Interviewer: How can a helical miniprotein grip a surface that mixes exposed strand edges, hydrophobic patches and charges of both signs? That is the problem posed by this site on the [ribosomal protein bS18]-alanine N-acetyltransferase from Gammaproteobacteria.

The target is: MSASASSARLSFEPMLLDHVALVGTMERRNYEFSWSDAIFRDCLKSGYVCELVRLDNDIIGYAVLQTGAEEAHILNLCIDAPWQRQGFARLLLEHLIKVAMARRVRTVFLEVRPSNPRAVALYQQSGFNEIGIRKNYYEARNGREDAMVMARSLFGGA

The starting binder is: GKKGSKELSEEQYERYKELEKEFKKLRYKWMFGGEDQTDEIVKELLDDASELFDEIEELYDDYALNEKVSKLYTKIRNLYKLIALEYKLRQ

Designer: All the structures and binding outcomes here are computer predictions, not measurements. The binder's helix 1 and the following loop lie along the target's Phe109 and Ile131 to Asn136. Its helix 3 runs from the target's Ala69 loop, past Gln66 and His73, to Trp35, Ile39 and Tyr137. Each variant is compared with the parent, the best design so far.

Interviewer: What does R90V do, at the end of the binder's helix 3?

Designer: Predicted binding is essentially unchanged. Arg90 hydrogen-bonds to the backbone of the target's Tyr137 but sits near the like-charged Arg144. Valine gives up both the bond and the repulsion, which may cancel. The parent stays.

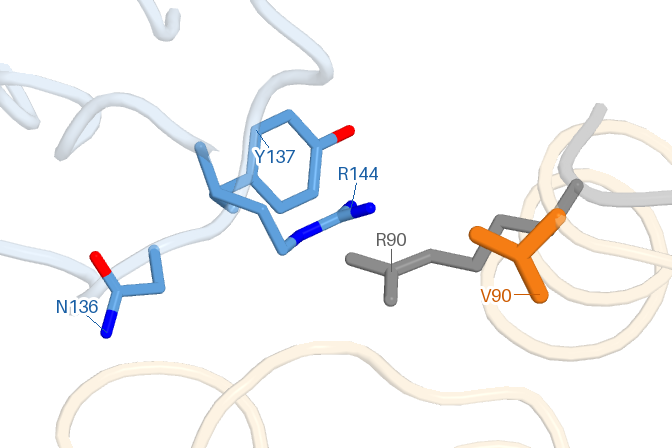
R90V near the target's Asn136, Tyr137 and Arg144, with the old side chain gray, the new one orange and target residues blue. Throughout, dashed lines are the polar contacts of just the one model drawn; a bond that most other predictions lack is treated as absent in the text.

Interviewer: And G1V with L82R?

Designer: That variant is a poorer predicted binder and is dropped. Position 1 has no steady target contact either way. In helix 3, Leu82 rests against the target's Gln66, His73 and Leu75. Arginine keeps Leu75 and reaches Glu111 and Tyr137, but approaches the positive Arg134. That repulsion may cost something, though the edits aren't separated.

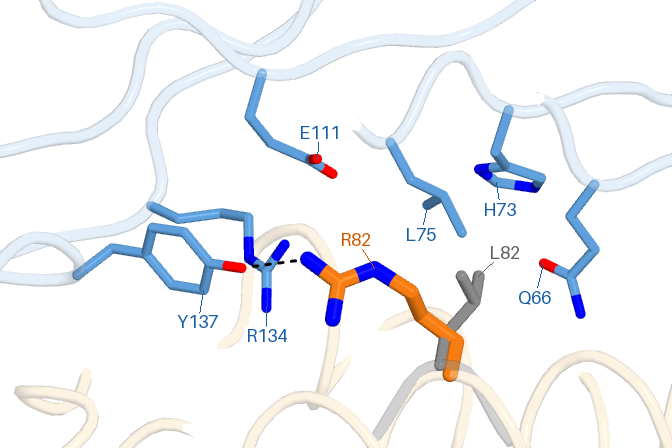
L82R among the target's Gln66, His73, Leu75, Glu111, Arg134 and Tyr137.

Interviewer: What about K75R and E86Q, both in helix 3?

Designer: Together they make a better predicted binder, which becomes the parent. Arg75 keeps lysine's contact with the target's Ala69 and adds a salt bridge to Glu71. Gln86 lies against Tyr137 and hydrogen-bonds to it just as glutamate does, without the charge. Either edit could be responsible.

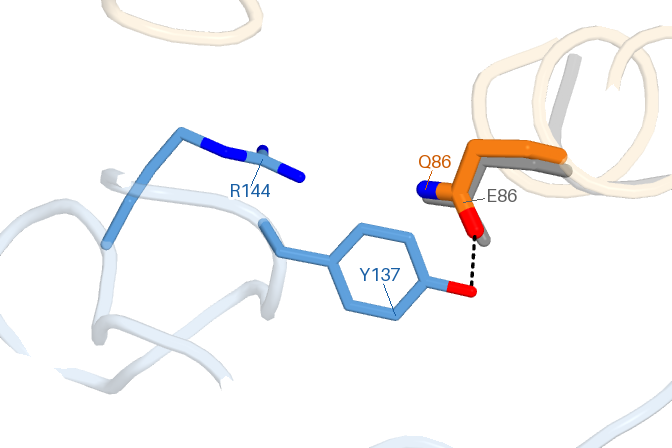
E86Q beside the target's Tyr137 and Arg144.

Interviewer: How does K88R fare?

Designer: It is neither a better nor a poorer predicted binder, so it isn't kept. Both side chains form a salt bridge from helix 3 to the target's Asp42, and losing lysine's contact with Ile39 makes no evident difference.

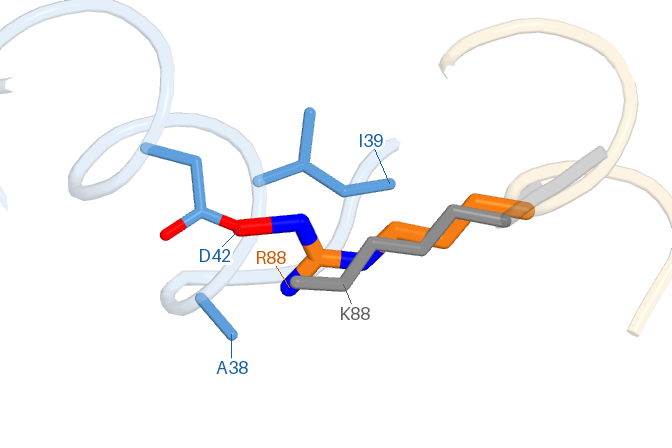
K88R with the target's Ala38, Ile39 and Asp42.

Interviewer: And F32H together with Q37R?

Designer: This is a far poorer predicted binder, and the parent stands. In the parent, Phe32 of helix 1 covers the target's Ile131 and Gly132, while Gln37 in the loop lies against Arg134 and pairs backbones with Lys135. The variant has no reliable placement, so its contacts are unknown. Histidine is more polar, and arginine would bring positive charge to a positive stretch; either might hurt.

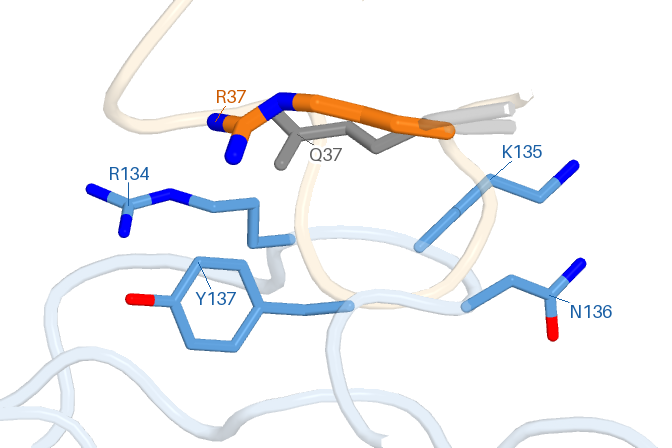
Q37R, with the variant overlaid on the parent's pose, near the target's Arg134, Lys135, Asn136 and Tyr137.

Interviewer: What happens with L82I and Q86G?

Designer: The prediction holds level, and neither is adopted. Ile82 keeps the target's Gln66 and His73 and adds Leu75. Gly86 loses the hydrogen bond and most contact with Tyr137, which the binder's Gln37 now touches. Gains may offset losses, or Gln86's side chain may be dispensable.

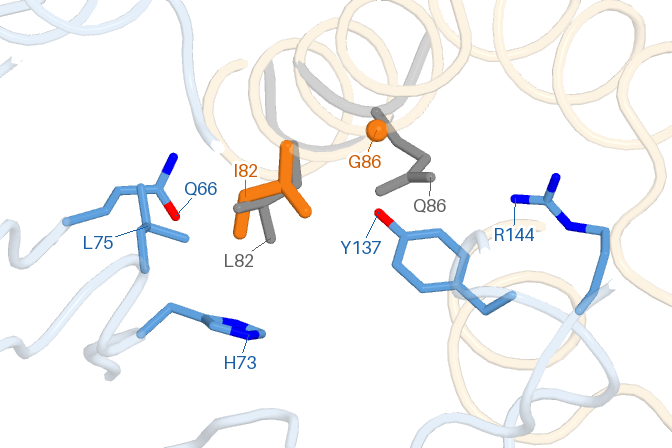
L82I and Q86G with the target's Gln66, His73, Leu75, Tyr137 and Arg144.

Interviewer: And K71R, earlier in helix 3?

Designer: Predicted binding is much the same, so lysine stays. Lys71 touches the target's Ala69 and forms a salt bridge with Glu70, whereas arginine only grazes them. That bridge apparently contributes little.

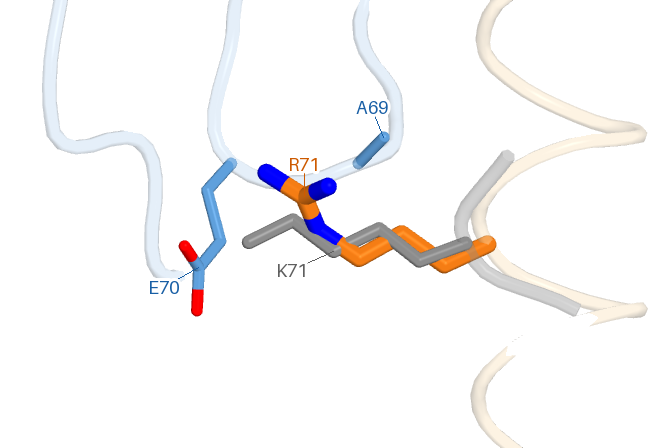
K71R by the target's Ala69 and Glu70.

Interviewer: What comes of F32Y with R75M?

Designer: A poorer predicted binder, which is set aside. Tyr32 keeps the target's Ile131 but loses Gly132. Met75 still touches Ala69 but cannot form the salt bridge to Glu71. The binder's Arg90 also loses its bond to Tyr137's backbone. The added hydroxyl or the missing charge could be the cause.

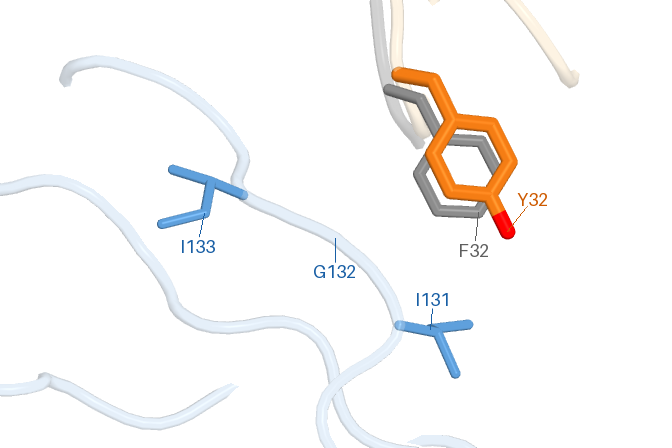
F32Y at the target's Ile131, Gly132 and Ile133.

Interviewer: And M31L plus L89E?

Designer: The pair also gives a poorer predicted binder and is discarded. Met31 in helix 1 reaches the target's Phe109, which the branched leucine misses. Leu89 in helix 3 lies against Trp35 and Ile39; glutamate keeps Trp35 and hydrogen-bonds to it, but leaves Ile39. Both edits give up hydrophobic contact, a plausible but unproven explanation.

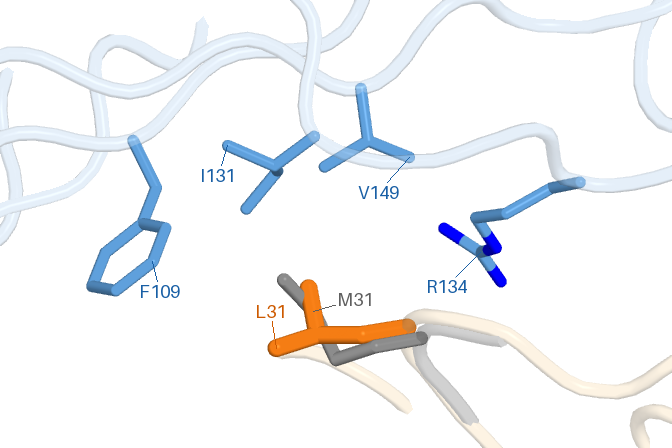
M31L among the target's Phe109, Ile131, Arg134 and Val149.

Interviewer: What does F32I do alone?

Designer: It leaves predicted binding about where it is, and phenylalanine is retained. Isoleucine only brushes the target's Ile131 and Ile133, in place of the ring's fuller contact with Ile131 and Gly132. An aromatic ring therefore seems unnecessary here.

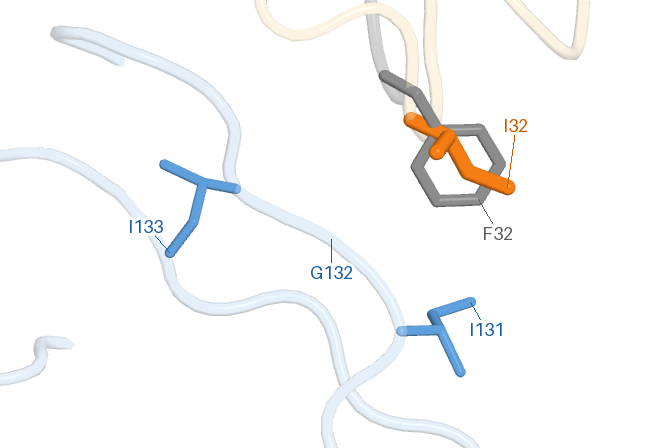
F32I near the target's Ile131, Gly132 and Ile133.

Interviewer: And L89N?

Designer: There is no real change in predicted binding, or of parent. Asparagine makes only glancing contact with the target's Ser34, Trp35 and Ile39, while the binder's Met31 and Leu82 pick up Val149 and Leu75. Leucine's packing looks expendable, so its loss alone probably doesn't explain the variant containing L89E.

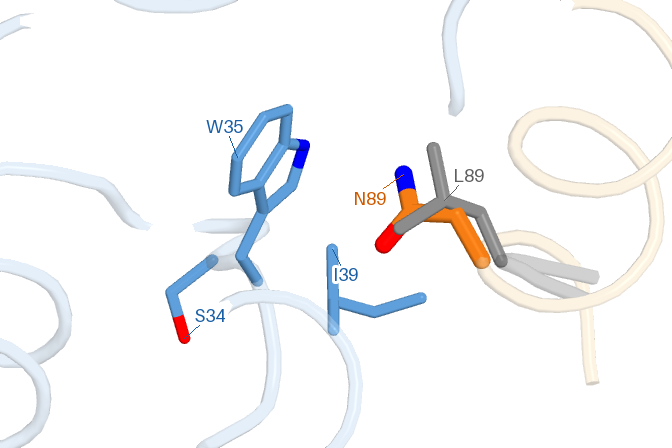
L89N beside the target's Ser34, Trp35 and Ile39.

Interviewer: How about R75P?

Designer: It makes a far poorer predicted binder and is rejected. Proline still touches the target's Ala69, but the bridge to Glu71 goes, as does the one from the binder's Lys71 to Glu70. Proline also lacks the backbone NH that a helix needs, so it probably distorts helix 3.

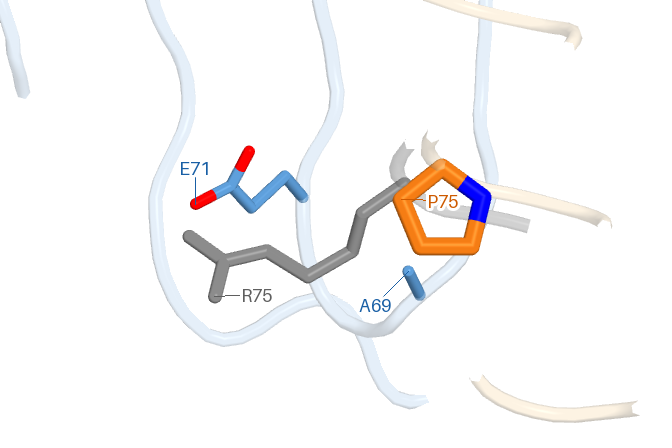
R75P with the target's Ala69 and Glu71.

Interviewer: And G34Y with N78Q?

Designer: The result is a poorer predicted binder, so the parent remains. Loop position 34 only skims the target's Lys135 with either residue. In helix 3, Gln78 preserves asparagine's contact and backbone hydrogen bond with Gln66, and adds Gly68. These contacts don't explain the decline; the loop may need glycine's flexibility, or glutamine may be too long.

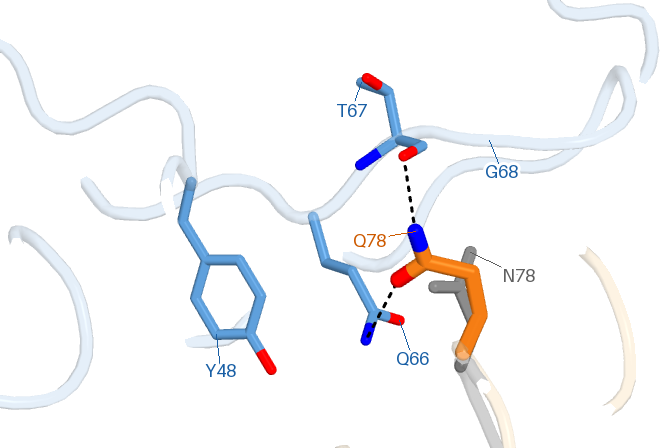
N78Q among the target's Tyr48, Gln66, Thr67 and Gly68.

Interviewer: What about Q37L with K88R?

Designer: This variant is a better predicted binder, and both edits carry forward. Leu37 keeps the backbone pairing with the target's Lys135 and the contact with Arg134, and also nestles against Tyr137. Arg88 maintains the bridge to Asp42. Since K88R alone is neutral on the same parent, the gain probably comes from leucine, whose nonpolar side chain suits the tyrosine ring and arginine's aliphatic stem.

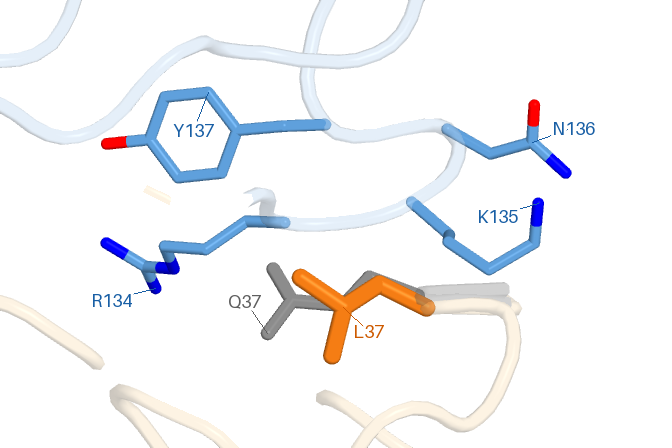
Q37L against the target's Arg134, Lys135, Asn136 and Tyr137.

Interviewer: And E67R?

Designer: Predicted binding hardly moves, and the edit isn't kept. Neither side chain at this helix 3 position contacts the target consistently, which may be why reversing the charge is tolerated.

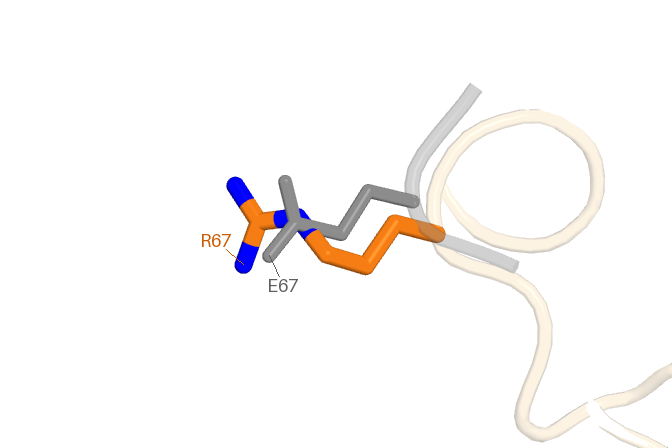
E67R, with no target residue close enough to draw.

Interviewer: What does T74R give?

Designer: A far poorer predicted binder, so threonine stays. Thr74 fits against the target's Gly68 and Ala69, while arginine scarcely meets Ala69. The binder's Lys71 also loses Ala69, and Asn78 loses its bond to Thr67's backbone. Helix 3 comes close to the target here, and a long side chain probably pushes it away.

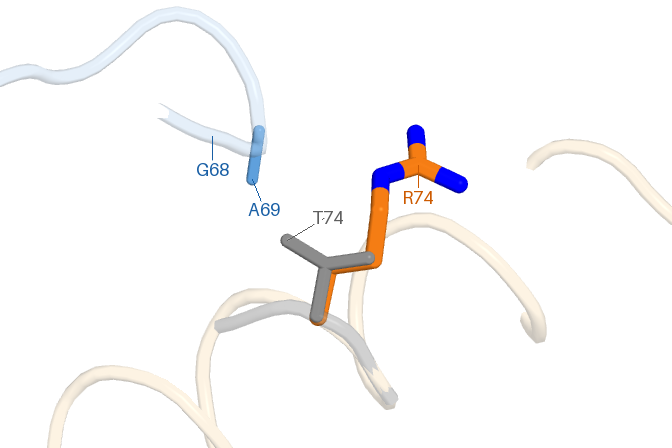
T74R at the target's Gly68 and Ala69.

Interviewer: And L82R, this time by itself?

Designer: It is a better predicted binder and becomes the parent. Arginine keeps leucine's contacts with the target's Gln66, His73 and Leu75, and adds hydrogen bonds to Gln66 and His73. Elsewhere, the binder's Lys29, Gly33 and Glu35 gain backbone hydrogen bonds with Arg134, although Trp30 stops resting against it. In the earlier variant with G1V, on a different parent, Arg82 points toward Glu111 and Arg134 instead. Its value seems to depend on its surroundings.

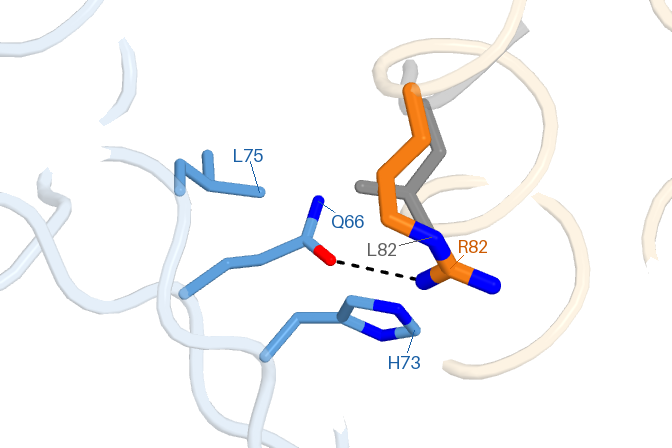
L82R with the target's Gln66, His73 and Leu75.

Interviewer: What about R75K with Q86E?

Designer: Restoring those starting residues yields a far poorer predicted binder, which is dropped. Local contacts look alike: position 75 touches the target's Ala69, with no Glu71 bridge in either design, and position 86 still bonds to Tyr137. However, the binder's Arg82 now sits near the like-charged Arg134, and the backbone bonds from Lys29, Gly33 and Glu35 disappear. Both variants combining Arg82 with Lys75 and Glu86 show that close approach of charges. Perhaps Glu86 draws the arginines together, but no variant isolates it.

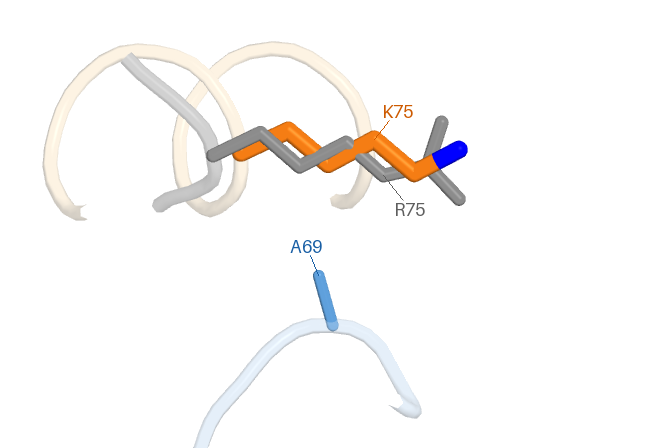
R75K beside the target's Ala69.

Interviewer: Which design is best overall?

Designer: The one carrying Q37L, K75R, L82R, E86Q and K88R. It is a far better predicted binder than the start, with a confidently modelled interface.

Its sequence is: GKKGSKELSEEQYERYKELEKEFKKLRYKWMFGGEDLTDEIVKELLDDASELFDEIEELYDDYALNEKVSKLYTRIRNLYKRIALQYRLRQ

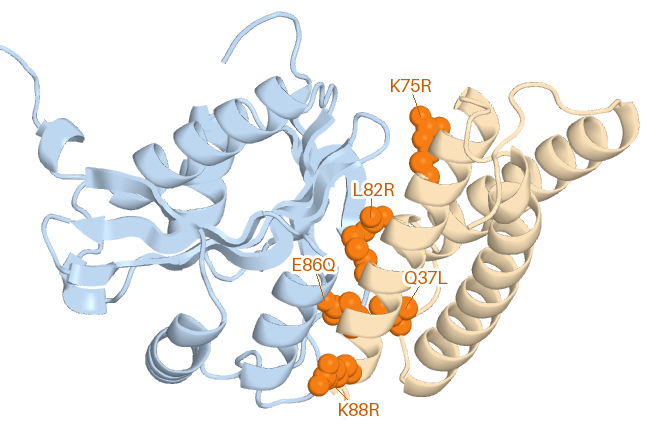
The final complex, with the target pale blue, the binder pale orange and side chains that differ from the start as orange spheres.

Interviewer: So what does this target want from a binder?

Designer: The predictions favor two gripping regions. At the end of helix 1 and in the following loop, the binder offers backbone hydrogen bonds to the target's Arg134 and Lys135, with a nonpolar Leu37 against Arg134 and Tyr137. Met31 and a hydrophobic residue at 32 sit beside the target's Phe109 and Ile131.

Along helix 3, they favor a compact Thr74 against the target's Gly68 and Ala69, with Asn78 at Gln66. Arg82 both packs and hydrogen-bonds at Gln66 and His73, provided it comes with Arg75 and the neutral Gln86, a pair whose contributions remain unseparated. Binder positions 67, 71, 88, 89 and 90 each tolerate a substitution.

The predictions argue against bulk at 74, proline at 75 and arrangements that bring Arg82 near the target's Arg134. More tentatively, because these edits come in pairs, they disfavor polar rings at 32, positive charge at 37 and negative charge at 86 or 89.